# Redesigning a minibinder against YbeY

The target is endoribonuclease YbeY from Bacillota.

Target sequence: MPLITAVVPEDLDVRMEWFELLQQVGEEMLDQEGMTGAEVSLLLTNDTHIHELNKKWRGIDAPTDVLSFALREGERILLPAEGQPELLGDVVISVPRAQIQAEKYDHSVERELAFLLTHGILHLLGYDHQTRSDAETMEIRQEAVLSDLGLGRRGRGV

Starting binder sequence: RVSLDEYLARFSGADVAEIEELADRLREALKNEASFPEIHRIMRQFRNIFEKNGLPGIVVFRFDPETGDLNIDIDIDGERYTLVIPNK

Structure prediction before any mutation:
């Protein structure tokens, strides 16, 4: 299982079926990127908490929909316990922000959560090159995974 | 089909004590906003003890920052259970 998932606060509006889906999304994204067997920490949280994390760890006093923390950001030492998978880093998602974005873009919350997760994983793998061309490259790689899992844009993508 | 109580009964006293210690460490790490790699390592240790005891289906850790309660959702053969580890 590629994801170890936490929810904070515990009463966050989340659904059980999301976790099985996100495990499949994470596995397929990691397989596509040649990182089979790696592990990612996923945190599902609210706008308040992700805002605090963005401020504390990024110095940005604003909420966001997703944050990624690669281990090389000052915690480069990858010392997996014997028999443990390699840890790539952490992905943090605001569930309320994802719900709003799913409504705005007229697709499922499941699709939006999967999109944010794949985006976060690609950032952990070093895809964030900050150009429009690089962003389009990331989107293509994300859509390949989402479409394969039946979370595509309803047959609009190729 | 095996109930959650039957699964928990297979935990040794040493494993129960380690789970309680890990819960305390996880609460402190979450409450103090420790680095996510530290939090992740604690959650891995939870998963390892559960898997050692035949409970490989940890789905999610849920933390209540106001009470300090830790809830662990477990899927056993397609059925969901919640283990509550209170902060007392």
């Amino acid at each position: 299982m590629p994801l170890i998932t936490a929810v904070v606060p515990e009463d966050l509006d989340v659904r059980m079926e999301w976790f099985e889906l996100l495990q499949q999304v994470g596995e397929e994204m990691l397989d596509q990127e040649g990182m089979t067997g790696a592990e990612v920490s996923l945190l599902l949280t609210n706008d308040t908490h992700i805002h605090e994390l963005n401020k504390k760890w990024r110095g940005i006093d604003a909420p966001t929909d997703v944050l990624s923390f690669a281990l090389r950001e000052g915690e480069r030492i990858l010392l997996p316990a014997e028999g443990q998978p390699e840890l790539l880093g952490d992905v943090v998602i605001s569930v309320p922000r994802a719900q709003i974005q799913a409504e705005k873009y007229d697709h499922s919350v499941e699709r939006e959560l999967a999109f944010l997760l794949t985006h976060g994983i690609l950032h952990l793998l070093g895809y964030d090159h900050q150009t429009r061309s690089d962003a389009e490259t990331m989107e293509i790689r994300q859509e390949a995974v989402l479409s394969d899992l039946g979370l595509g844009r309803r047959g609009r993508g190729v | 089909r095996v109930s959650l109580d039957e699964y928990l009964a297979r935990f040794s006293g040493a494993d129960v004590a380690e789970i309680e210690e890990l819960a305390d460490r996880l609460r402190e790490a979450l409450k103090n906003e420790a680095s996510f790699p530290e939090i992740h390592r604690i959650m891995r240790q939870f998963r390892n003890i559960f898997e050692k005891n035949g409970l490989p289906g940890i789905v999610v850790f849920r933390f209540d920052p106001e009470t300090g309660d830790l809830n662990i959702d477990i899927d056993i053969d397609g059925e969901r259970y919640t283990l509550v580890i209170p902060n007392k």

All structures and changes in binding described here are computed predictions rather than measurements.

## Phe61→Leu and Asp64→Ile

Problem: What do Phe61→Leu and Asp64→Ile do in the binder's first strand?

Solution: Predicted affinity is far lower, so the starting design remains the baseline. Phe61 packs against target Ala6 and forms backbone hydrogen bonds with target Thr5 and Val7, while Asp64 only grazes the target. The variant cannot be placed reliably, leaving the cause unclear.

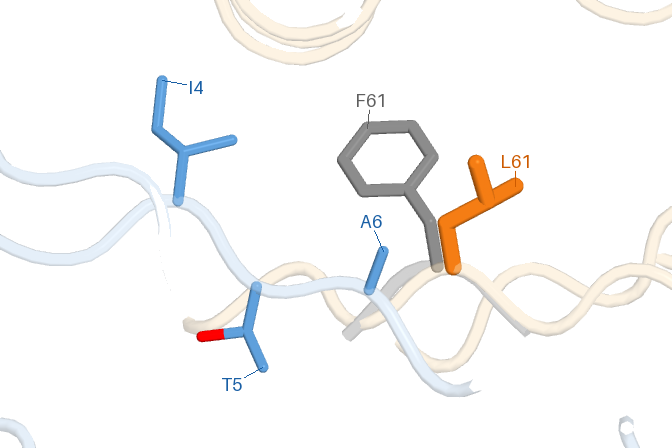
Phe61→Leu beside target Ile4, Thr5 and Ala6, with the old side chain gray, the new one orange and target residues blue. These views use one predicted model apiece and draw its polar contacts as dashes; the description keeps to bonds found in a majority of the models.

## Ser35→Val and Asp75→Asn

Problem: How does the binder fare with Ser35→Val in a loop and Asp75→Asn in its second strand?

Solution: It ranks about the same, and neither replacement is kept. Asn75 trades a like-charge encounter with target Glu20 for a hydrogen bond and meets target Met16. Val35 makes no lasting contact. Binder Glu33 loses its salt bridge to target Lys56, possibly offsetting the gains.

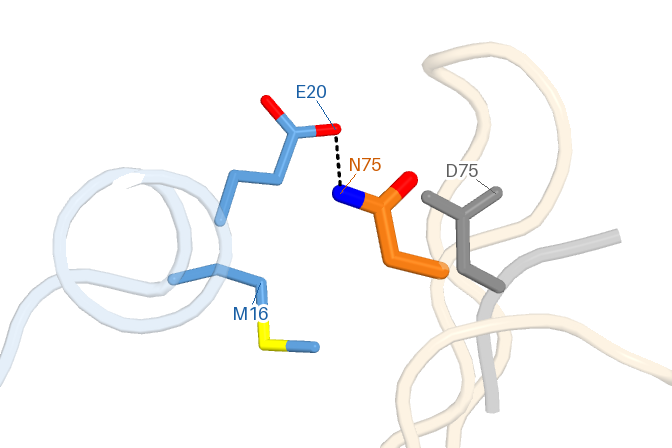
Asp75→Asn with target Met16 and Glu20.

## Ser35→Arg and Asp75→Asn

Problem: What if Asp75→Asn comes with Ser35→Arg instead?

Solution: Predicted affinity hardly moves, and the baseline stands. Asn75 again meets target Met16, while Arg35 finds no stable partner. Removing the charge at position 75 seems to offer little.

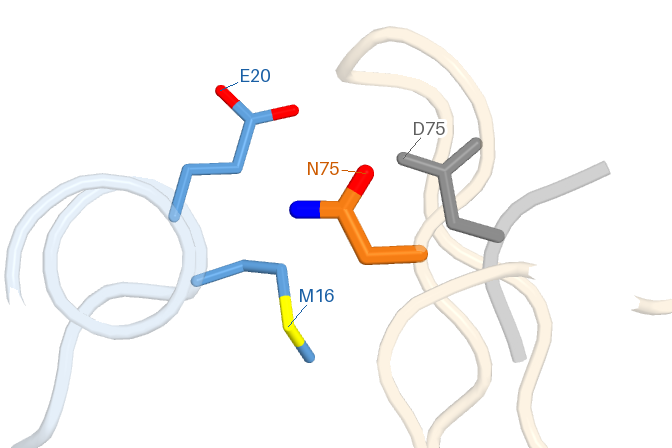
Asp75→Asn near target Met16 and Glu20.

## Met43→Trp

Problem: What follows from Met43→Trp in the binder's third helix?

Solution: The variant is predicted to bind worse and is dropped. Tryptophan retains methionine's packing against target Ile4 and Ala6 and also reaches target Ser41. These contacts do not explain the decline, though a rigid ring may fit less comfortably than a flexible chain.

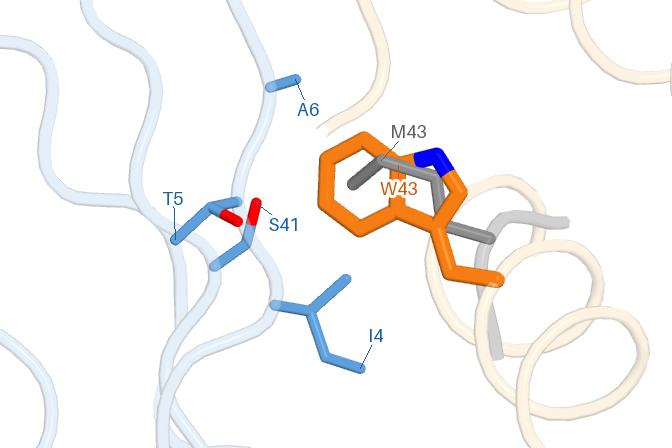
Met43→Trp with target Ile4, Thr5, Ala6 and Ser41.

## Glu33→Phe and Ser35→Glu

Problem: How do Glu33→Phe and Ser35→Glu, in the same binder loop, affect binding?

Solution: Predicted affinity is higher, and both enter the baseline. Phe33 gives up the salt bridge to target Lys56 but packs against target His49 and Leu53. Its backbone hydrogen bonding now includes target Trp57 as well as Lys56. Glu35, like serine, has no steady partner. Burying an aromatic ring against this target helix plausibly outweighs an exposed charge pair, although neither replacement is tested alone.

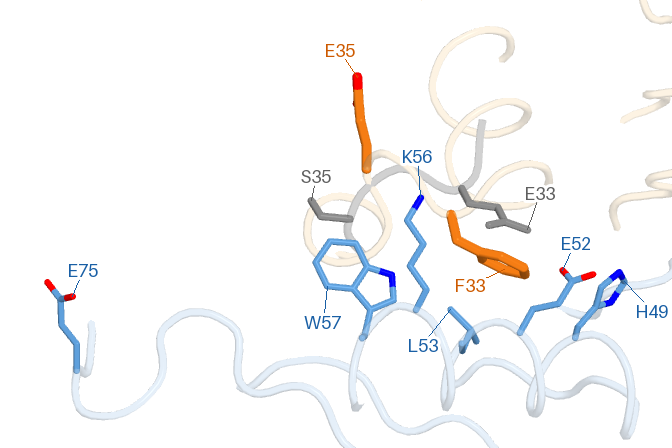
Glu33→Phe and Ser35→Glu with target His49, Leu53, Lys56 and Trp57.

## Arg41→Phe and Phe61→Met

Problem: What happens with Arg41→Phe in the third helix and Phe61→Met in the first strand?

Solution: The ranking is essentially unchanged, so neither stays. Phe41 rests against target Leu71 and Leu87, where arginine only brushes the latter. Met61 preserves the backbone bonds but loses the ring's packing with target Ile4 and Ala6. Gain and loss may cancel.

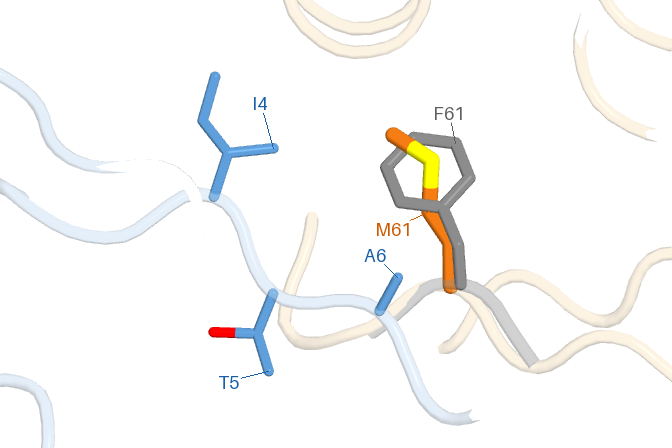
Phe61→Met beside target Ile4, Thr5 and Ala6.

## Ile76→Val

Problem: Does Ile76→Val in the second strand alter the prediction?

Solution: The design is about as likely to bind, by the model, and isoleucine stays. Neither side chain consistently touches the target, which probably explains why one methyl group matters little.

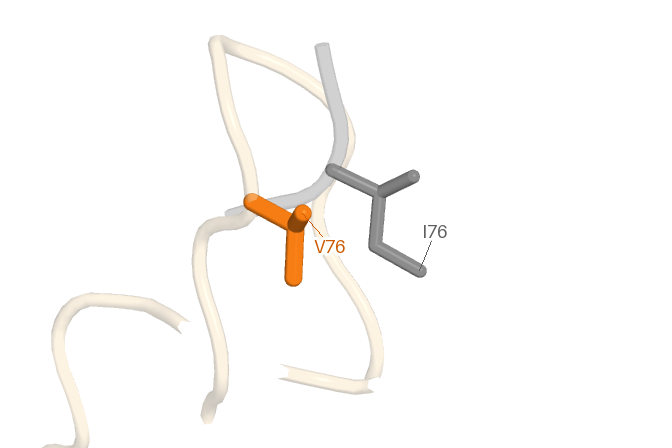
Ile76→Val, with the old binder laid onto the new pose and no target residue close enough to draw.

## Pro37→Ala

Problem: What does Pro37→Ala do early in the third helix?

Solution: Predicted binding is similar, and the baseline holds. Proline skims target Leu71 and Asp90, and alanine skims only Asp90, so there appears to be little packing to lose.

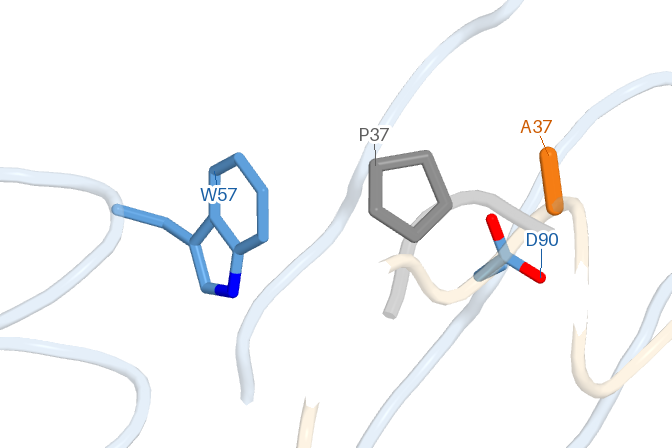
Pro37→Ala with target Trp57 and Asp90.

## Phe63→Asp

Problem: How does the binder respond to Phe63→Asp in its first strand?

Solution: It ranks far lower, and phenylalanine is retained. Phe63 lies against target Val8 and pairs its backbone with target Val7 and Glu10. Aspartate loses all of this, merely grazing target Val7 and Pro9. A charged residue that favors strands poorly probably disrupts both the nonpolar packing and the pairing.

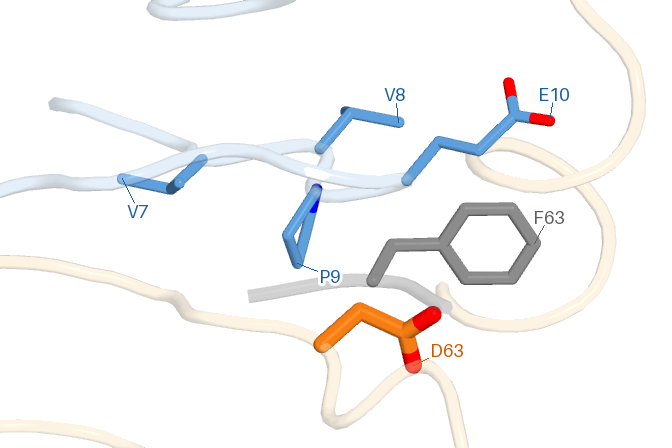
Phe63→Asp alongside target Val7, Val8, Pro9 and Glu10.

## Leu30→Phe and Asn71→Thr

Problem: What comes of Leu30→Phe in the second helix and Asn71→Thr in the second strand?

Solution: This is a better predicted binder, and it becomes the baseline. Leucine reaches only target Val8, whereas Phe30 also covers target Ala6. Thr71 gives up asparagine's hydrogen bond to target Glu10. Broader nonpolar coverage may be responsible, but threonine also suits strands, and their effects cannot be separated.

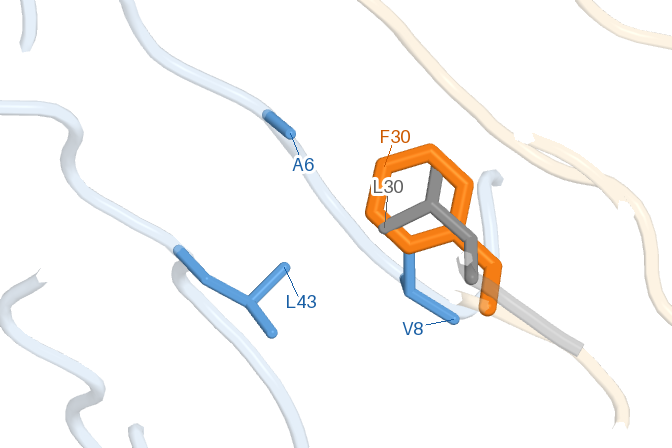
Leu30→Phe with target Ala6, Val8 and Leu43.

## Phe63→Trp and Arg80→Glu

Problem: Where do Phe63→Trp in the first strand and Arg80→Glu in the third leave the design?

Solution: Predicted affinity is lower, and both are discarded. Trp63 keeps the backbone bonds and the contact with target Val8, and Glu80 still touches target Met16. Binder Phe36 loses contact with target Trp57. Extra bulk or the reversed charge could be at fault, but the contacts do not settle it.

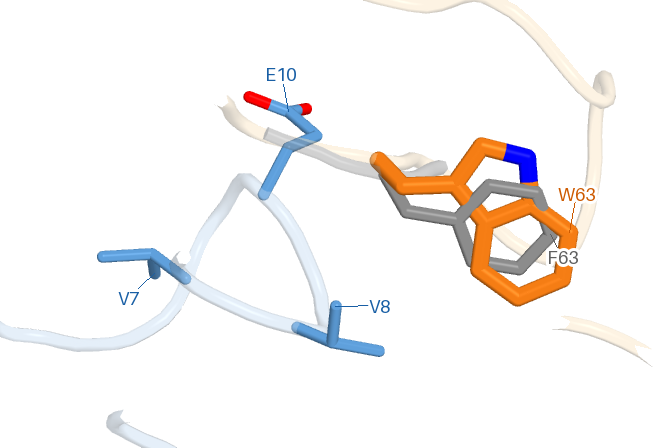
Phe63→Trp beside target Val7, Val8 and Glu10.

## Phe36→Pro

Problem: What is the effect of Phe36→Pro at the start of the third helix?

Solution: The design ranks higher, and proline joins the baseline. Pro36 retains contacts with target Leu53, Phe69, Asp90 and Val92 while giving up Leu43 and Trp57. Nearby, binder Glu35 gains target Trp57 and Phe69, and binder Pro37 shifts from Trp57 to Phe69. Proline suits a helix's first turn, and its compact ring may let its neighbors settle closer.

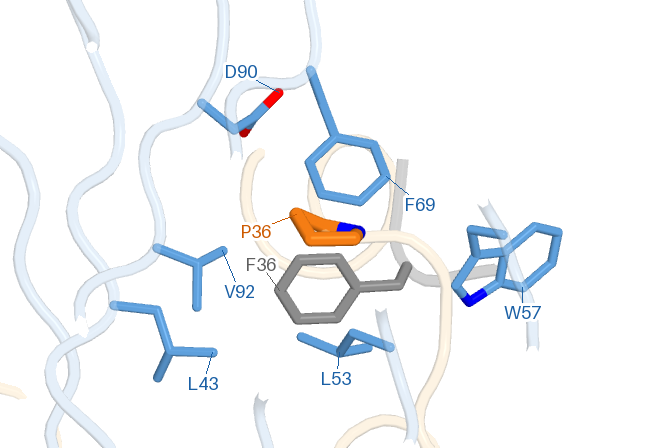
Phe36→Pro among target Leu43, Leu53, Trp57, Phe69, Asp90 and Val92.

## Pro36→Leu and Asp73→Phe

Problem: How does Pro36→Leu fare alongside Asp73→Phe in the second strand?

Solution: The pair is predicted to bind far worse and is rejected. Leu36 adds target Leu43, and Phe73 packs against target Met16, which aspartate scarcely reaches. However, binder Glu35 and Pro37 both lose target Phe69. The arrangement around proline may matter more than added nonpolar surface, though Phe73 could share the blame.

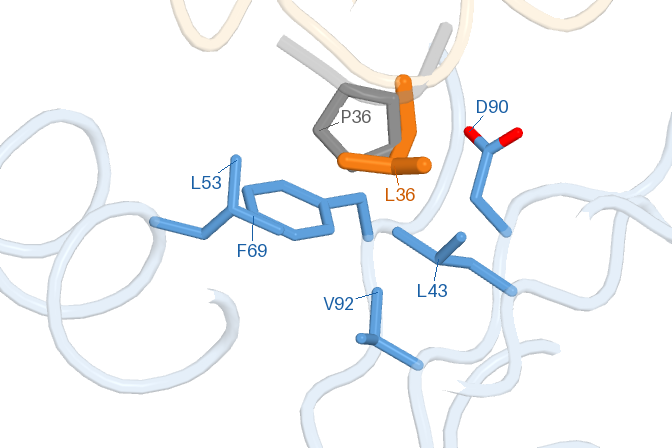
Pro36→Leu among target Leu43, Leu53, Phe69, Asp90 and Val92.

## Arg62→His and Pro65→Ile

Problem: What about Arg62→His in the first strand and Pro65→Ile in the following loop?

Solution: The result is a poorer predicted binder, so the baseline is unchanged. His62 touches target Val7 as well as Glu10, and Ile65 touches target Val8 as well as Pro9. Yet binder Val59 and Val60 lose target Phe19 and Val7, respectively, suggesting that the strand sits less well.

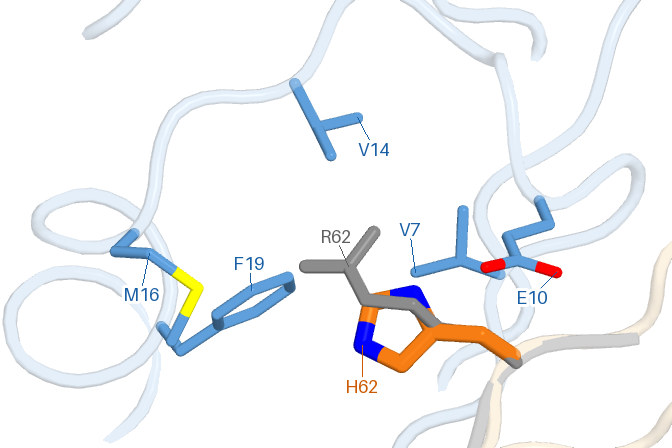
Arg62→His with target Val7, Glu10, Val14, Met16 and Phe19.

## Phe61→Ala

Problem: What does Phe61→Ala do on its own in the first strand?

Solution: Predicted affinity is far lower, and Phe61 stays. Alanine maintains the backbone bonds to target Thr5 and Val7 but loses the packing against target Ile4 and Ala6. Backbone pairing apparently needs a substantial side chain to support it.

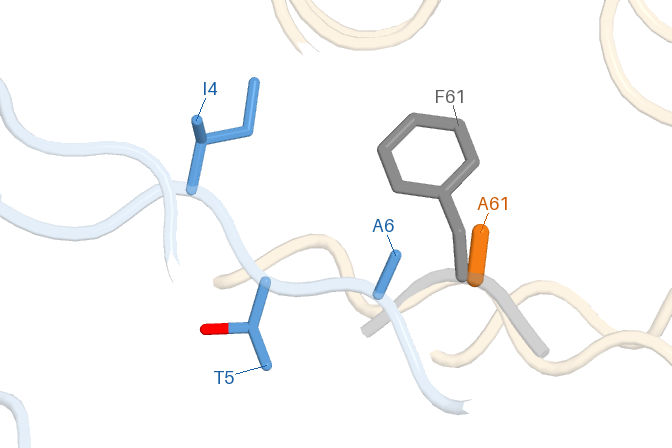
Phe61→Ala beside target Ile4, Thr5 and Ala6.

## The final design

The best design carries Leu30→Phe, Glu33→Phe, Ser35→Glu, Phe36→Pro and Asn71→Thr. It ranks far higher than the start, with a confidently predicted interface.

Final sequence: RVSLDEYLARFSGADVAEIEELADRLREAFKNFAEPPEIHRIMRQFRNIFEKNGLPGIVVFRFDPETGDLTIDIDIDGERYTLVIPNK

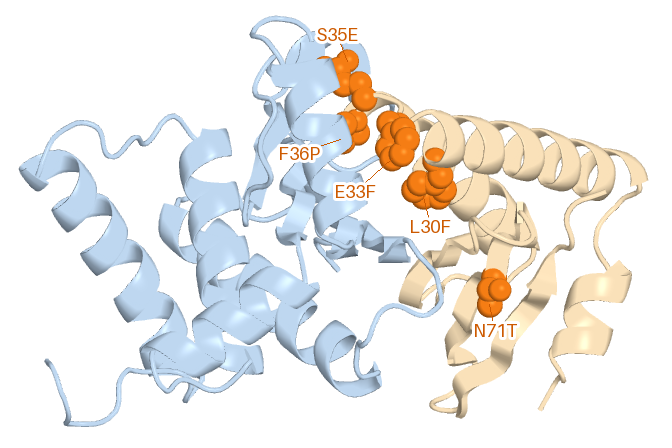
The final complex, with the target pale blue, the binder pale orange and side chains that differ from the start as orange spheres.

## What this target wants

The predictions favor a binder strand that pairs with the backbone of target Thr5, Val7 and Glu10, while binder Phe30, Met43, Phe61 and Phe63 cover the adjacent nonpolar side chains. At a second patch, they favor aromatic Phe33 against the target helix and compact Pro36 near target Leu53, Phe69 and Val92. Binder His40, Arg44 and Arg47 supply polar partners for target Glu39, though no trial tests them.

The predictions argue against a tiny side chain at binder position 61, aspartate at 63 and tryptophan at 43. Extra contacts alone are a poor guide, since several designs that add them rank lower.